Target, the gamma subunit of dissimilatory sulfite reductase from Desulfonema: MAQVDFKGKTFDVDEDGFILDYNQFCDEWIEYVKDQEGIDEMTDEHKLVIKVLQEYYEKNGIAPMVRVLSKLTKFKLKHIYELFPSGPGKGACKMAGLPKPTGCV

Starting nanobody, numbered sequentially along its chain rather than by an antibody scheme: QVQLVESGGGLVQPGGSLRLSCAASGFSIRLYSVNWYRQVPGQGLEWVTSITIIGDTEYADSVKGRFTVSRDNPKSTVSLQMNSLKPEDTGVYYCMAEERYFSRTEHWGQGTQVTVSS

Computed backbone of the complex, before any changes:
């Protein structure tokens, strides 16, 4: 999978569907991943997880470990899976436009 | 309705302290970075401090070590503790909440006057 076209936008993706260039992130990317996850409505909790991931990544250059994400959002891992069925990595990090996690995410 | 309201300004002598509050209604402050600016008479707006969604803080050099910004997301407030106040800290202090990714919005308060004078 090298490219995704969605609502007039084209995204370059890796073999697991993660966006390759963080600068391609936009609202249409969120909508695309939202559909893949089967999320009906983006709640404030969903948005918080995404924004925390993006702020952490912009500061540190890597995605946070799941324990750090849980601490920063104050959500337990189970709740993150309730929000993002594919979990903090394949669900939340992907939607946030972060590269595929290589570690504890 | 969406609203930010600053409070806690007033007149204080040099070396004194004030605590400003920025209260949000009609939206969730926890999704926003919050900035404090001040308008000094005869000058433009000056950035004072910021606090991000994850709680990281930055300060202008002129206030570093004297001012502390904090957030209380359950109460939908951001506070600015101002210690060791100087006459040059006099001005109208504005909070501004910004969100860059979903709604891409800025919300500004109406300002609160801080006067540091003998």
């Amino acid at each position: 999978m090298a490219q995704v076209d969605f609502k007039g936008k084209t995204f370059d993706v890796d073999e697991d569907g993660f966006i390759l260039d963080y600068n391609q992130f936009c609202d249409e990317w969120i909508e695309y991943v939202k559909d893949q996850e089967g999320i009906d409505e983006m709640t404030d909790e969903h948005k918080l997880v995404i924004k925390v991931l993006q702020e952490y990544y912009e500061k540190n250059g890597i995605a946070p470990m799941v324990r750090v994400l849980s601490k920063l959002t104050k959500f337990k891992l189970k709740h993150i899976y309730e929000l993002f069925p594919s979990g903090p990595g394949k669900g939340a990090c992907k939607m946030a436009g972060l590269p595929k996690p290589t570690g504890c995410v | 309705q969406v609203q930010l309201v600053e409070s806690g300004g007033g007149l204080v002598q040099p070396g004194g302290s004030l605590r400003l509050s920025c209260a949000a209604s009609g939206f969730s402050i926890r999704l926003y970075s919050v900035n404090w600016y001040r308008q000094v008479p005869g000058q433009g707006l000056e950035w004072v401090t910021s606090i991000t969604i994850i709680g990281d803080t930055e300060y202008a050099d002129s206030v570093k070590g004297r001012f502390t910004v904090s957030r209380d997301n359950p109460k939908s407030t951001v506070s600015l503790q101002m210690n060791s106040l100087k006459p040059e800290d006099t001005g109208v202090y504005y909070c501004m909440a910004e969100e860059r990714y979903f709604s891409r919005t800025e919300h500004w308060g109406q300002g609160t006057q801080v006067t540091v004078s003998s």

The site is mostly helical and centres on the target's stretch from Asp44 to Lys59, where charged side chains such as Lys51 and Glu55 sit among hydrophobic ones such as Leu48, Ile50 and Val52. All three of the nanobody's CDR loops touch it. Every structure and binding effect here is computed, not measured in a laboratory.

What does L31Y do in CDR1?

Prediction: It is inferior to the starting design by the score. The binder's Leu31 rests against target Asp44, Lys47, Leu48 and Lys51, whereas the tyrosine variant cannot be placed with confidence. A rigid ring may fit poorly among these side chains.

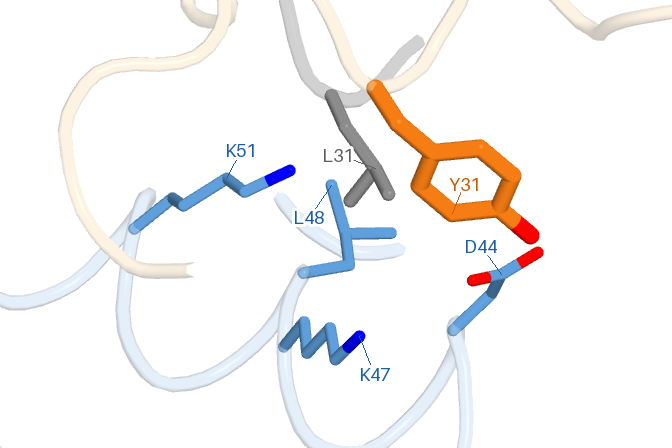
L31Y beside target Asp44, Lys47, Leu48 and Lys51, with the old side chain gray, the new one orange and target residues blue. Each close-up shows one of several predicted models, with close polar atoms joined by dashes; only those that persist from model to model count as bonds in the text.

How does F102N fare in CDR3?

Prediction: This is a predicted loss. The binder's Phe102 lies against target Ile30, Ile50, Lys47 and Lys51, and with asparagine the binding mode becomes uncertain. Lysines have long hydrocarbon stems, so this patch probably suits a ring better than a small amide.

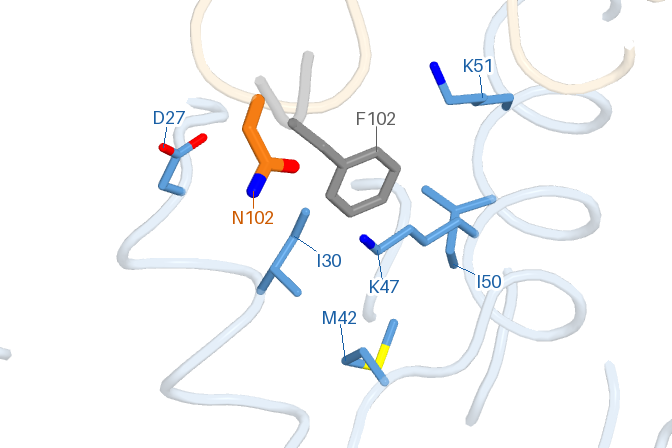
F102N with target Ile30, Lys47, Ile50 and Lys51.

What follows from I53G in CDR2?

Prediction: It is predicted to be very harmful. The binder's Ile53 touches target Lys51 and Glu55, and its backbone hydrogen-bonds to Glu55. No reliable complex emerges with glycine, which removes the packing surface and may loosen the loop.

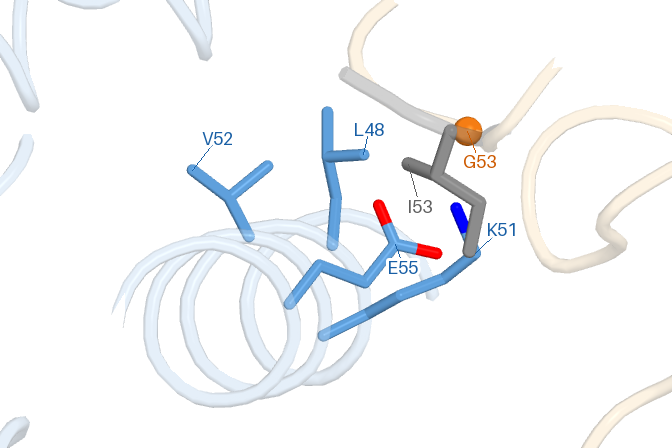
I53G with target Leu48, Lys51, Val52 and Glu55.

And I54Y, one position along?

Prediction: A large predicted loss results. The binder's Ile54 nestles against target Val52, Glu55 and Leu72, also bonding to Glu55 through its backbone. Tyrosine leaves the placement unresolved, perhaps because this spot favors a compact hydrocarbon side chain.

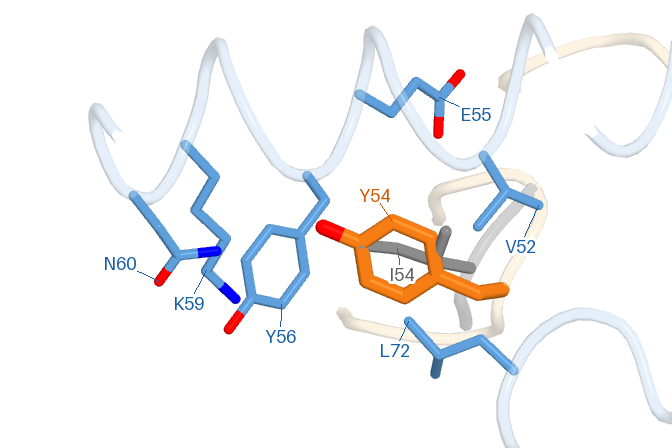
I54Y with target Val52, Glu55, Tyr56 and Leu72.

What happens with I53S+R100N?

Prediction: The pair is far inferior by the score and has no dependable pose. The binder's Arg100 only grazes target Lys51, so losing Ile53's packing is the likelier cause, although this trial cannot separate the substitutions.

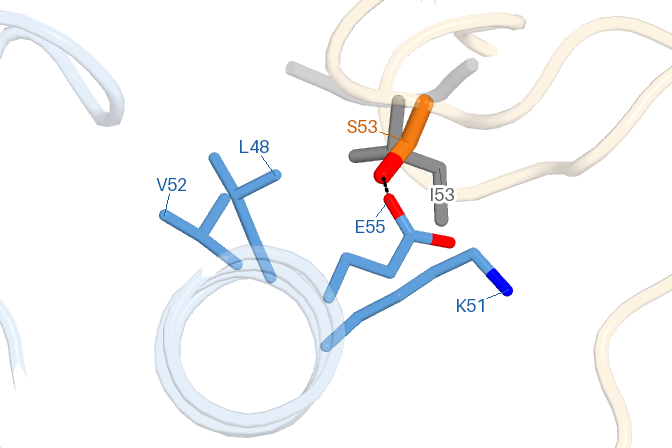
I53S with target Leu48, Lys51, Val52 and Glu55.

How does CDR1 respond to L31E+S33D?

Prediction: Together they are predicted to be very harmful, and the docking is uncertain. The binder's Leu31 touches target Asp44, and its Ser33 brushes target Glu55. Either new carboxylate could therefore meet a like charge, and the leucine's hydrophobic surface is gone too.

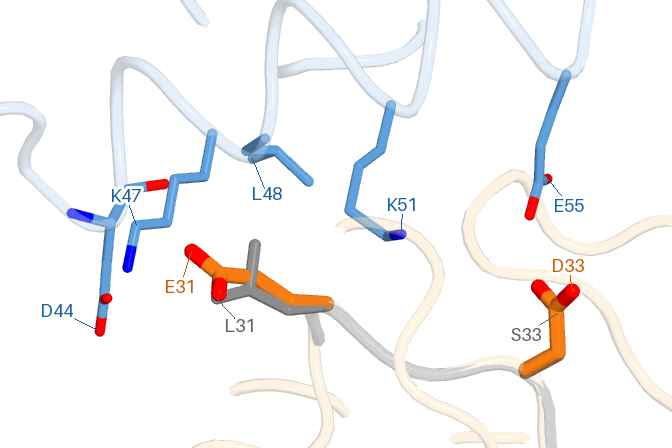
L31E+S33D laid onto the earlier pose, with target Asp44, Lys47, Lys51 and Glu55.

What about I53K+F102Y?

Prediction: This trial brings a large predicted loss, with no trustworthy arrangement of the chains. The binder's Lys53 might repel target Lys51, while Tyr102 might push a hydroxyl toward target Ile30 and Ile50. Neither explanation is tested alone.

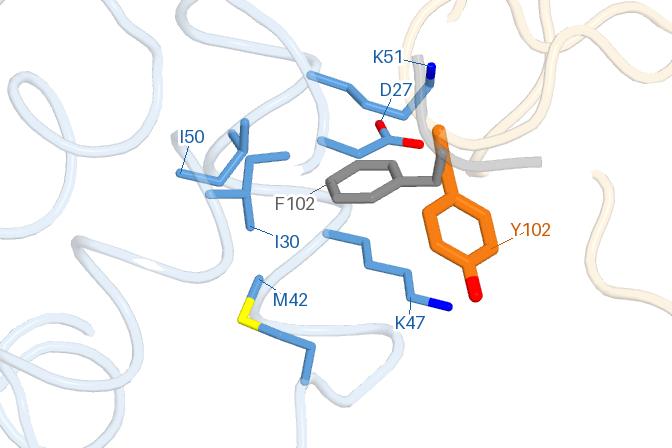
F102Y laid onto the earlier pose, with target Ile30, Lys47, Ile50 and Lys51.

Where does R100F+Y101F leave CDR3?

Prediction: The variant is inferior by the score. The binder's Tyr101 touches target Phe25 and Gln54 and hydrogen-bonds to Glu58. Phenylalanine cannot make that bond, but with position 100 also changed and the pose in doubt, the cause stays open.

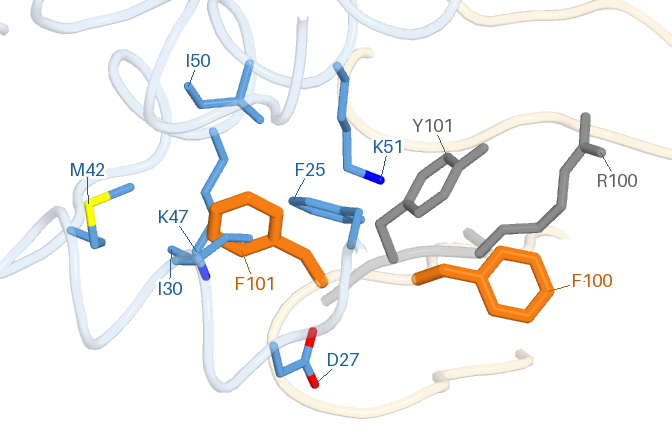
R100F+Y101F with target Phe25, Ile30, Ile50 and Lys51.

What is the effect of S33K+I54F?

Prediction: It is a large predicted loss, without a convincing complex. The binder's Lys33 could in principle pair with target Glu55, but Phe54 again puts a ring where isoleucine meets target Val52 and Leu72. Either substitution may contribute.

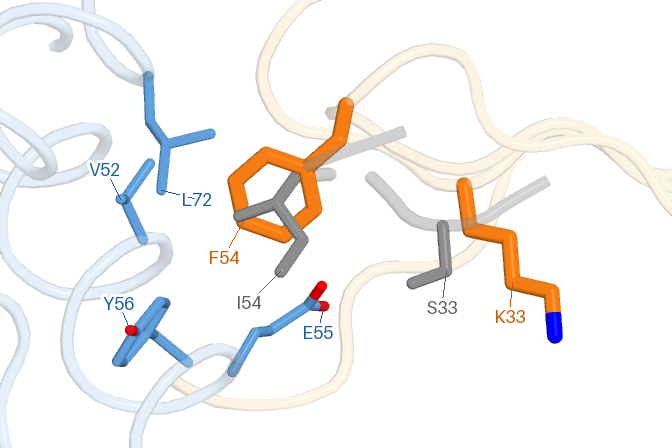
S33K+I54F with target Val52, Glu55, Tyr56 and Leu72.

How does L31P compare?

Prediction: Proline is far inferior by the score, and its position on the target is unsettled. It lacks leucine's reach toward target Lys47 and Leu48, and its constrained backbone may reshape CDR1.

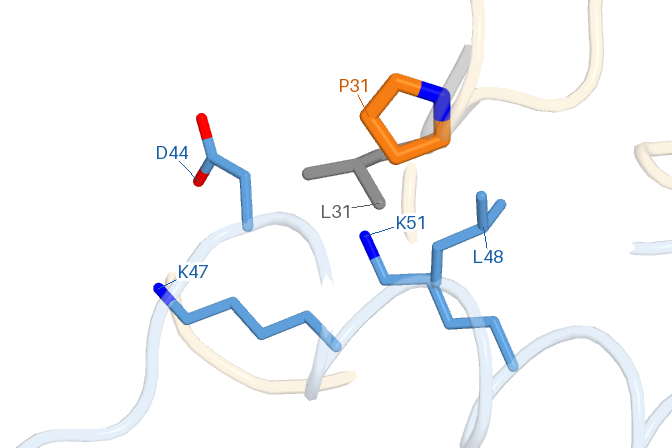
L31P with target Asp44, Lys47, Leu48 and Lys51.

What comes of E99D+Y101M?

Prediction: A large predicted gain makes this the running best. The binder's Asp99 keeps the salt bridge to target Lys51, though without glutamate's packing. Met101 gives up the hydrogen bond to target Glu58 but touches Ile50 as well as Phe25 and Gln54. Elsewhere, the binder's Arg104 gains a salt bridge to target Asp27, while Leu31 loses contact with Lys51. Flexible methionine may let CDR3 settle closer to the hydrophobic patch, but the gain belongs to the pair, and both substitutions carry forward.

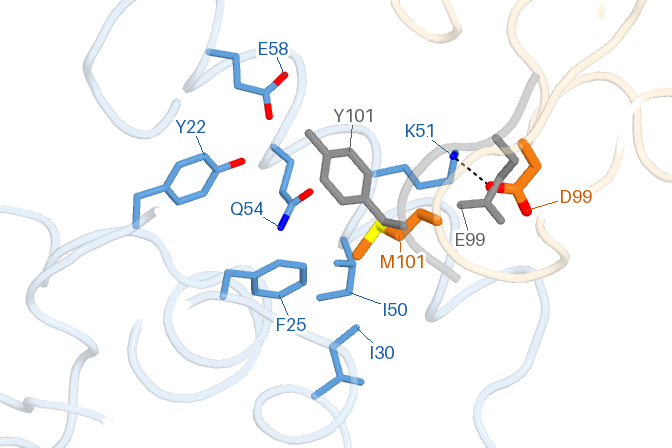
E99D+Y101M with target Phe25, Ile50, Lys51, Gln54 and Glu58.

What does I54K do on this background?

Prediction: It is predicted to be very harmful, leaving no credible pose. Although target Glu55 is nearby, the binder's isoleucine also covers target Val52 and Leu72, which are probably poor neighbours for a charge.

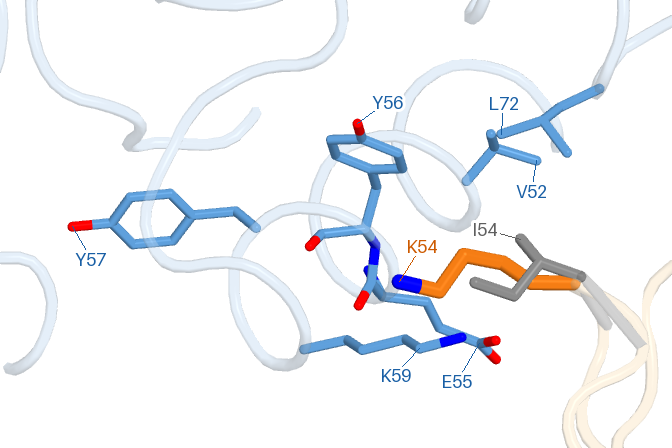
I54K laid onto the earlier pose, with target Val52, Glu55, Lys59 and Leu72.

How does S28N fare in CDR1?

Prediction: It is predicted to be helpful and joins the running best. The binder's Ser28 hardly reaches target Asp44, whereas the longer asparagine hydrogen-bonds to it. The binder's Arg30 also gains a hydrogen bond to the backbone of target Thr73. These bonds plausibly secure this edge of the interface.

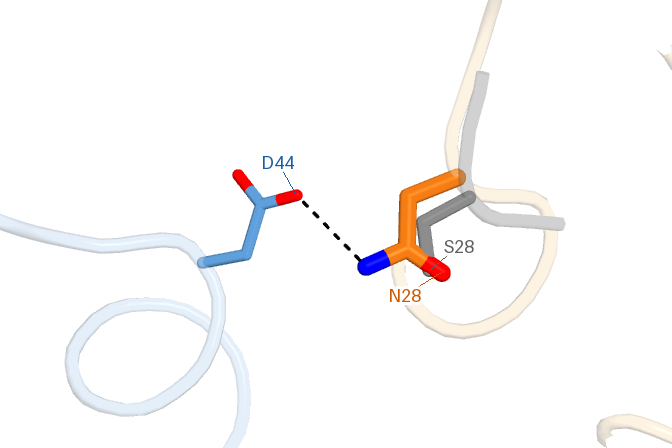
S28N with target Asp44.

What happens with T52S+M101Y?

Prediction: The pair is far inferior to the running best by the score. The binder's Ser52 keeps threonine's hydrogen bond to target Glu55. Tyr101 regains its bond to target Glu58 and lies along Lys51, Gln54 and Glu55, but leaves Phe25. The binder's Leu31 gains a backbone bond to Lys51, while its Arg104 loses target Asp27. The added hydrogen bonds seem not to compensate, though serine may share the blame.

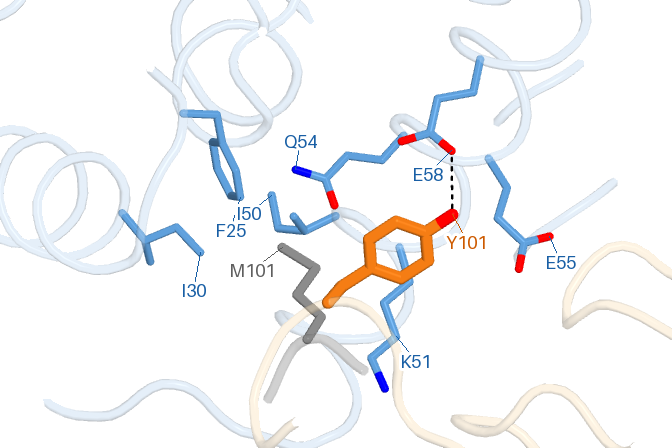
M101Y with target Phe25, Lys51, Gln54, Glu55 and Glu58.

And R100Q?

Prediction: It is predicted to be harmless, scoring about level, and the running best stays as it is. The binder's Arg100 scarcely meets target Lys51, and glutamine makes no lasting contact, so little seems to be at stake.

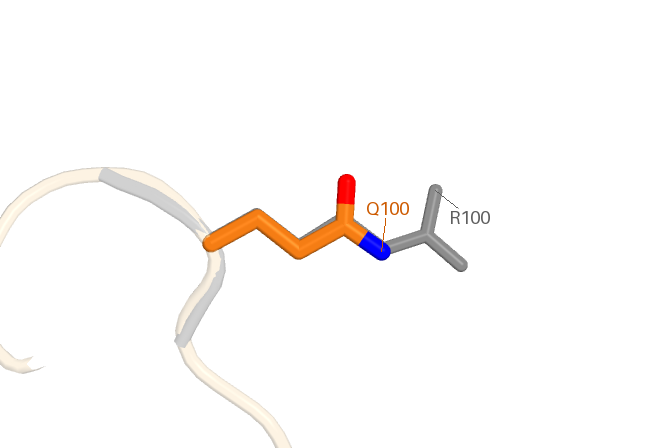
R100Q, with no target residue close enough to be drawn.

What follows from L31M+F102A?

Prediction: This is a large predicted loss. The binder's Met31 touches target Lys47, Leu48 and Lys51 but not Asp44. Ala102 abandons the ring's whole patch and merely skims target Asp27. The binder's Met101 trades target Gln54 for Lys51, and its Arg104 salt bridge disappears. The missing ring is the likelier cause, consistent with F102N.

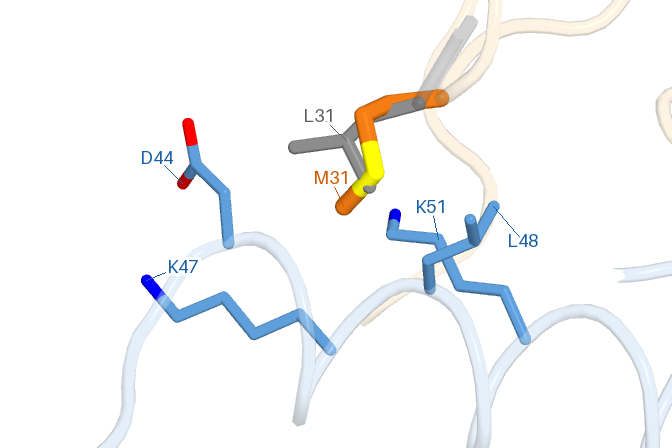
L31M with target Asp44, Lys47, Leu48 and Lys51.

How does L31N+S33D turn out?

Prediction: The combination is predicted to be very harmful. The binder's Asn31 still touches target Leu48 and makes hydrogen bonds to Asp44's backbone and, through its own backbone, to Lys51. However, the binder's Asp33 sits near the like charge of target Glu55. Met101 picks up target Lys51, but the hydrogen bonds from Asn28 and Arg30 vanish. Repulsion and reduced CDR1 packing could both matter.

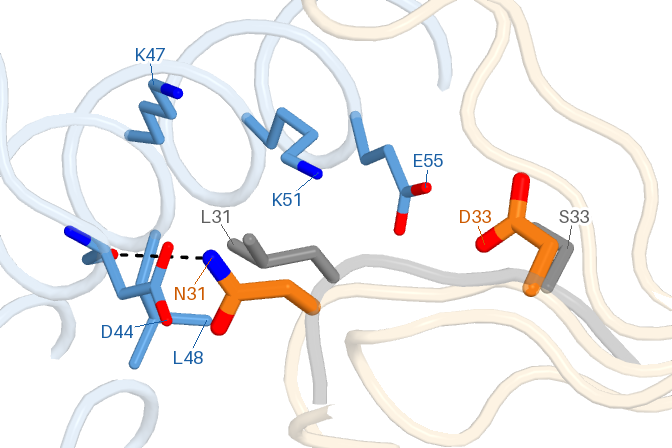
L31N+S33D with target Asp44, Leu48, Lys51 and Glu55.

What is the result of I29L+D99E?

Prediction: It is superior by the score, and both substitutions enter the running best. The restored Glu99 lies against target Lys51 while keeping the salt bridge, and the binder's Ile53 now reaches target Val52. Neither residue at binder position 29 steadily touches the target, so contacts do not explain any contribution there. Evidently the earlier improvement can survive without Asp99.

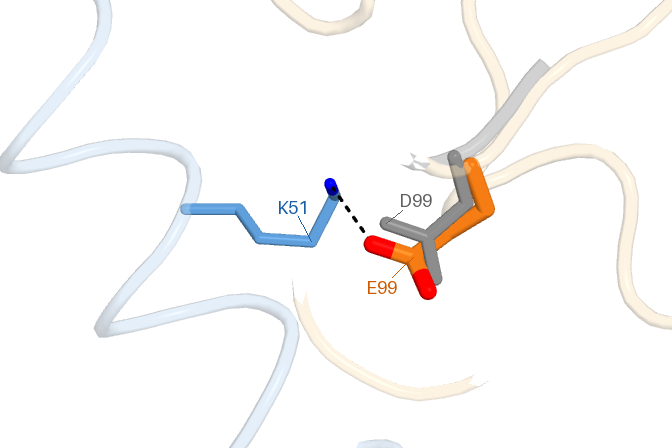
D99E with target Lys51.

What does L31G+I54Y do?

Prediction: It gives a large predicted loss and no reliable pose. Glycine removes the binder's side chain that meets target Asp44, Lys47 and Leu48, while Tyr54 repeats a substitution already unfavorable by itself.

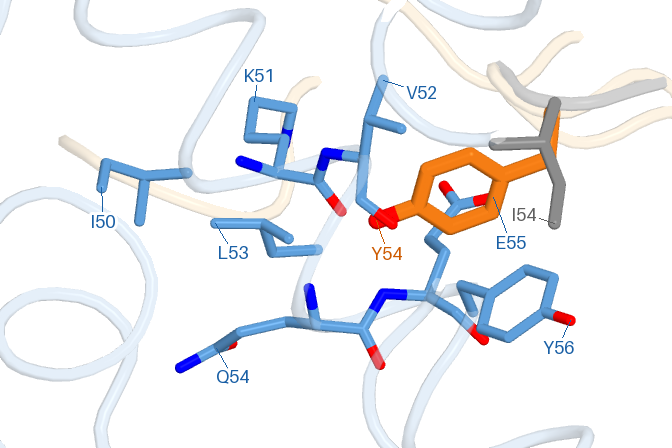
I54Y laid onto the earlier pose, with target Lys51, Val52, Glu55 and Tyr56.

The best design overall carries S28N+I29L+Y101M. It is far superior to the start by the score, and its interface is predicted with confidence.

Its sequence: QVQLVESGGGLVQPGGSLRLSCAASGFNLRLYSVNWYRQVPGQGLEWVTSITIIGDTEYADSVKGRFTVSRDNPKSTVSLQMNSLKPEDTGVYYCMAEERMFSRTEHWGQGTQVTVSS

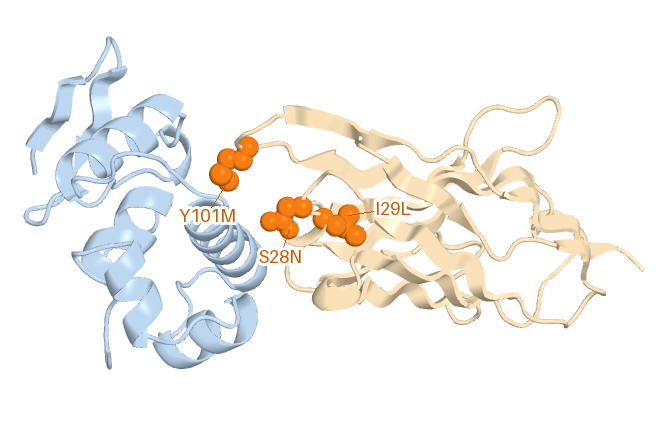
The final complex, with the target pale blue, the binder pale orange and side chains that differ from the start as orange spheres.

What does this target want from a binder? The predictions favor hydrophobic side chains of particular shapes. Keep Leu31 against target Lys47 and Leu48, Ile53 and Ile54 around target Val52 and Glu55, and Phe102 on the patch formed by target Ile30, Met42, Lys47, Ile50 and Lys51. At binder position 101, the higher-scoring designs have flexible methionine beside target Phe25.

Around this core, the modelled interface favors matched polar partners. The binder's Asn28 hydrogen-bonds to target Asp44, Thr52 and the CDR2 backbone to target Glu55, and Arg30 to the target backbone, at Leu72 in the final model. Salt bridges join the binder's Asp56, Glu99 and Arg104 to target Lys59, Lys51 and Asp27, respectively. Binder position 100 tolerates glutamine.

The predictions argue against tyrosine or proline at binder position 31, shrinking 53 or 102, and a ring or lysine at 54. Aspartate at 33, near target Glu55, also looks unfavorable, though it appears only alongside other substitutions.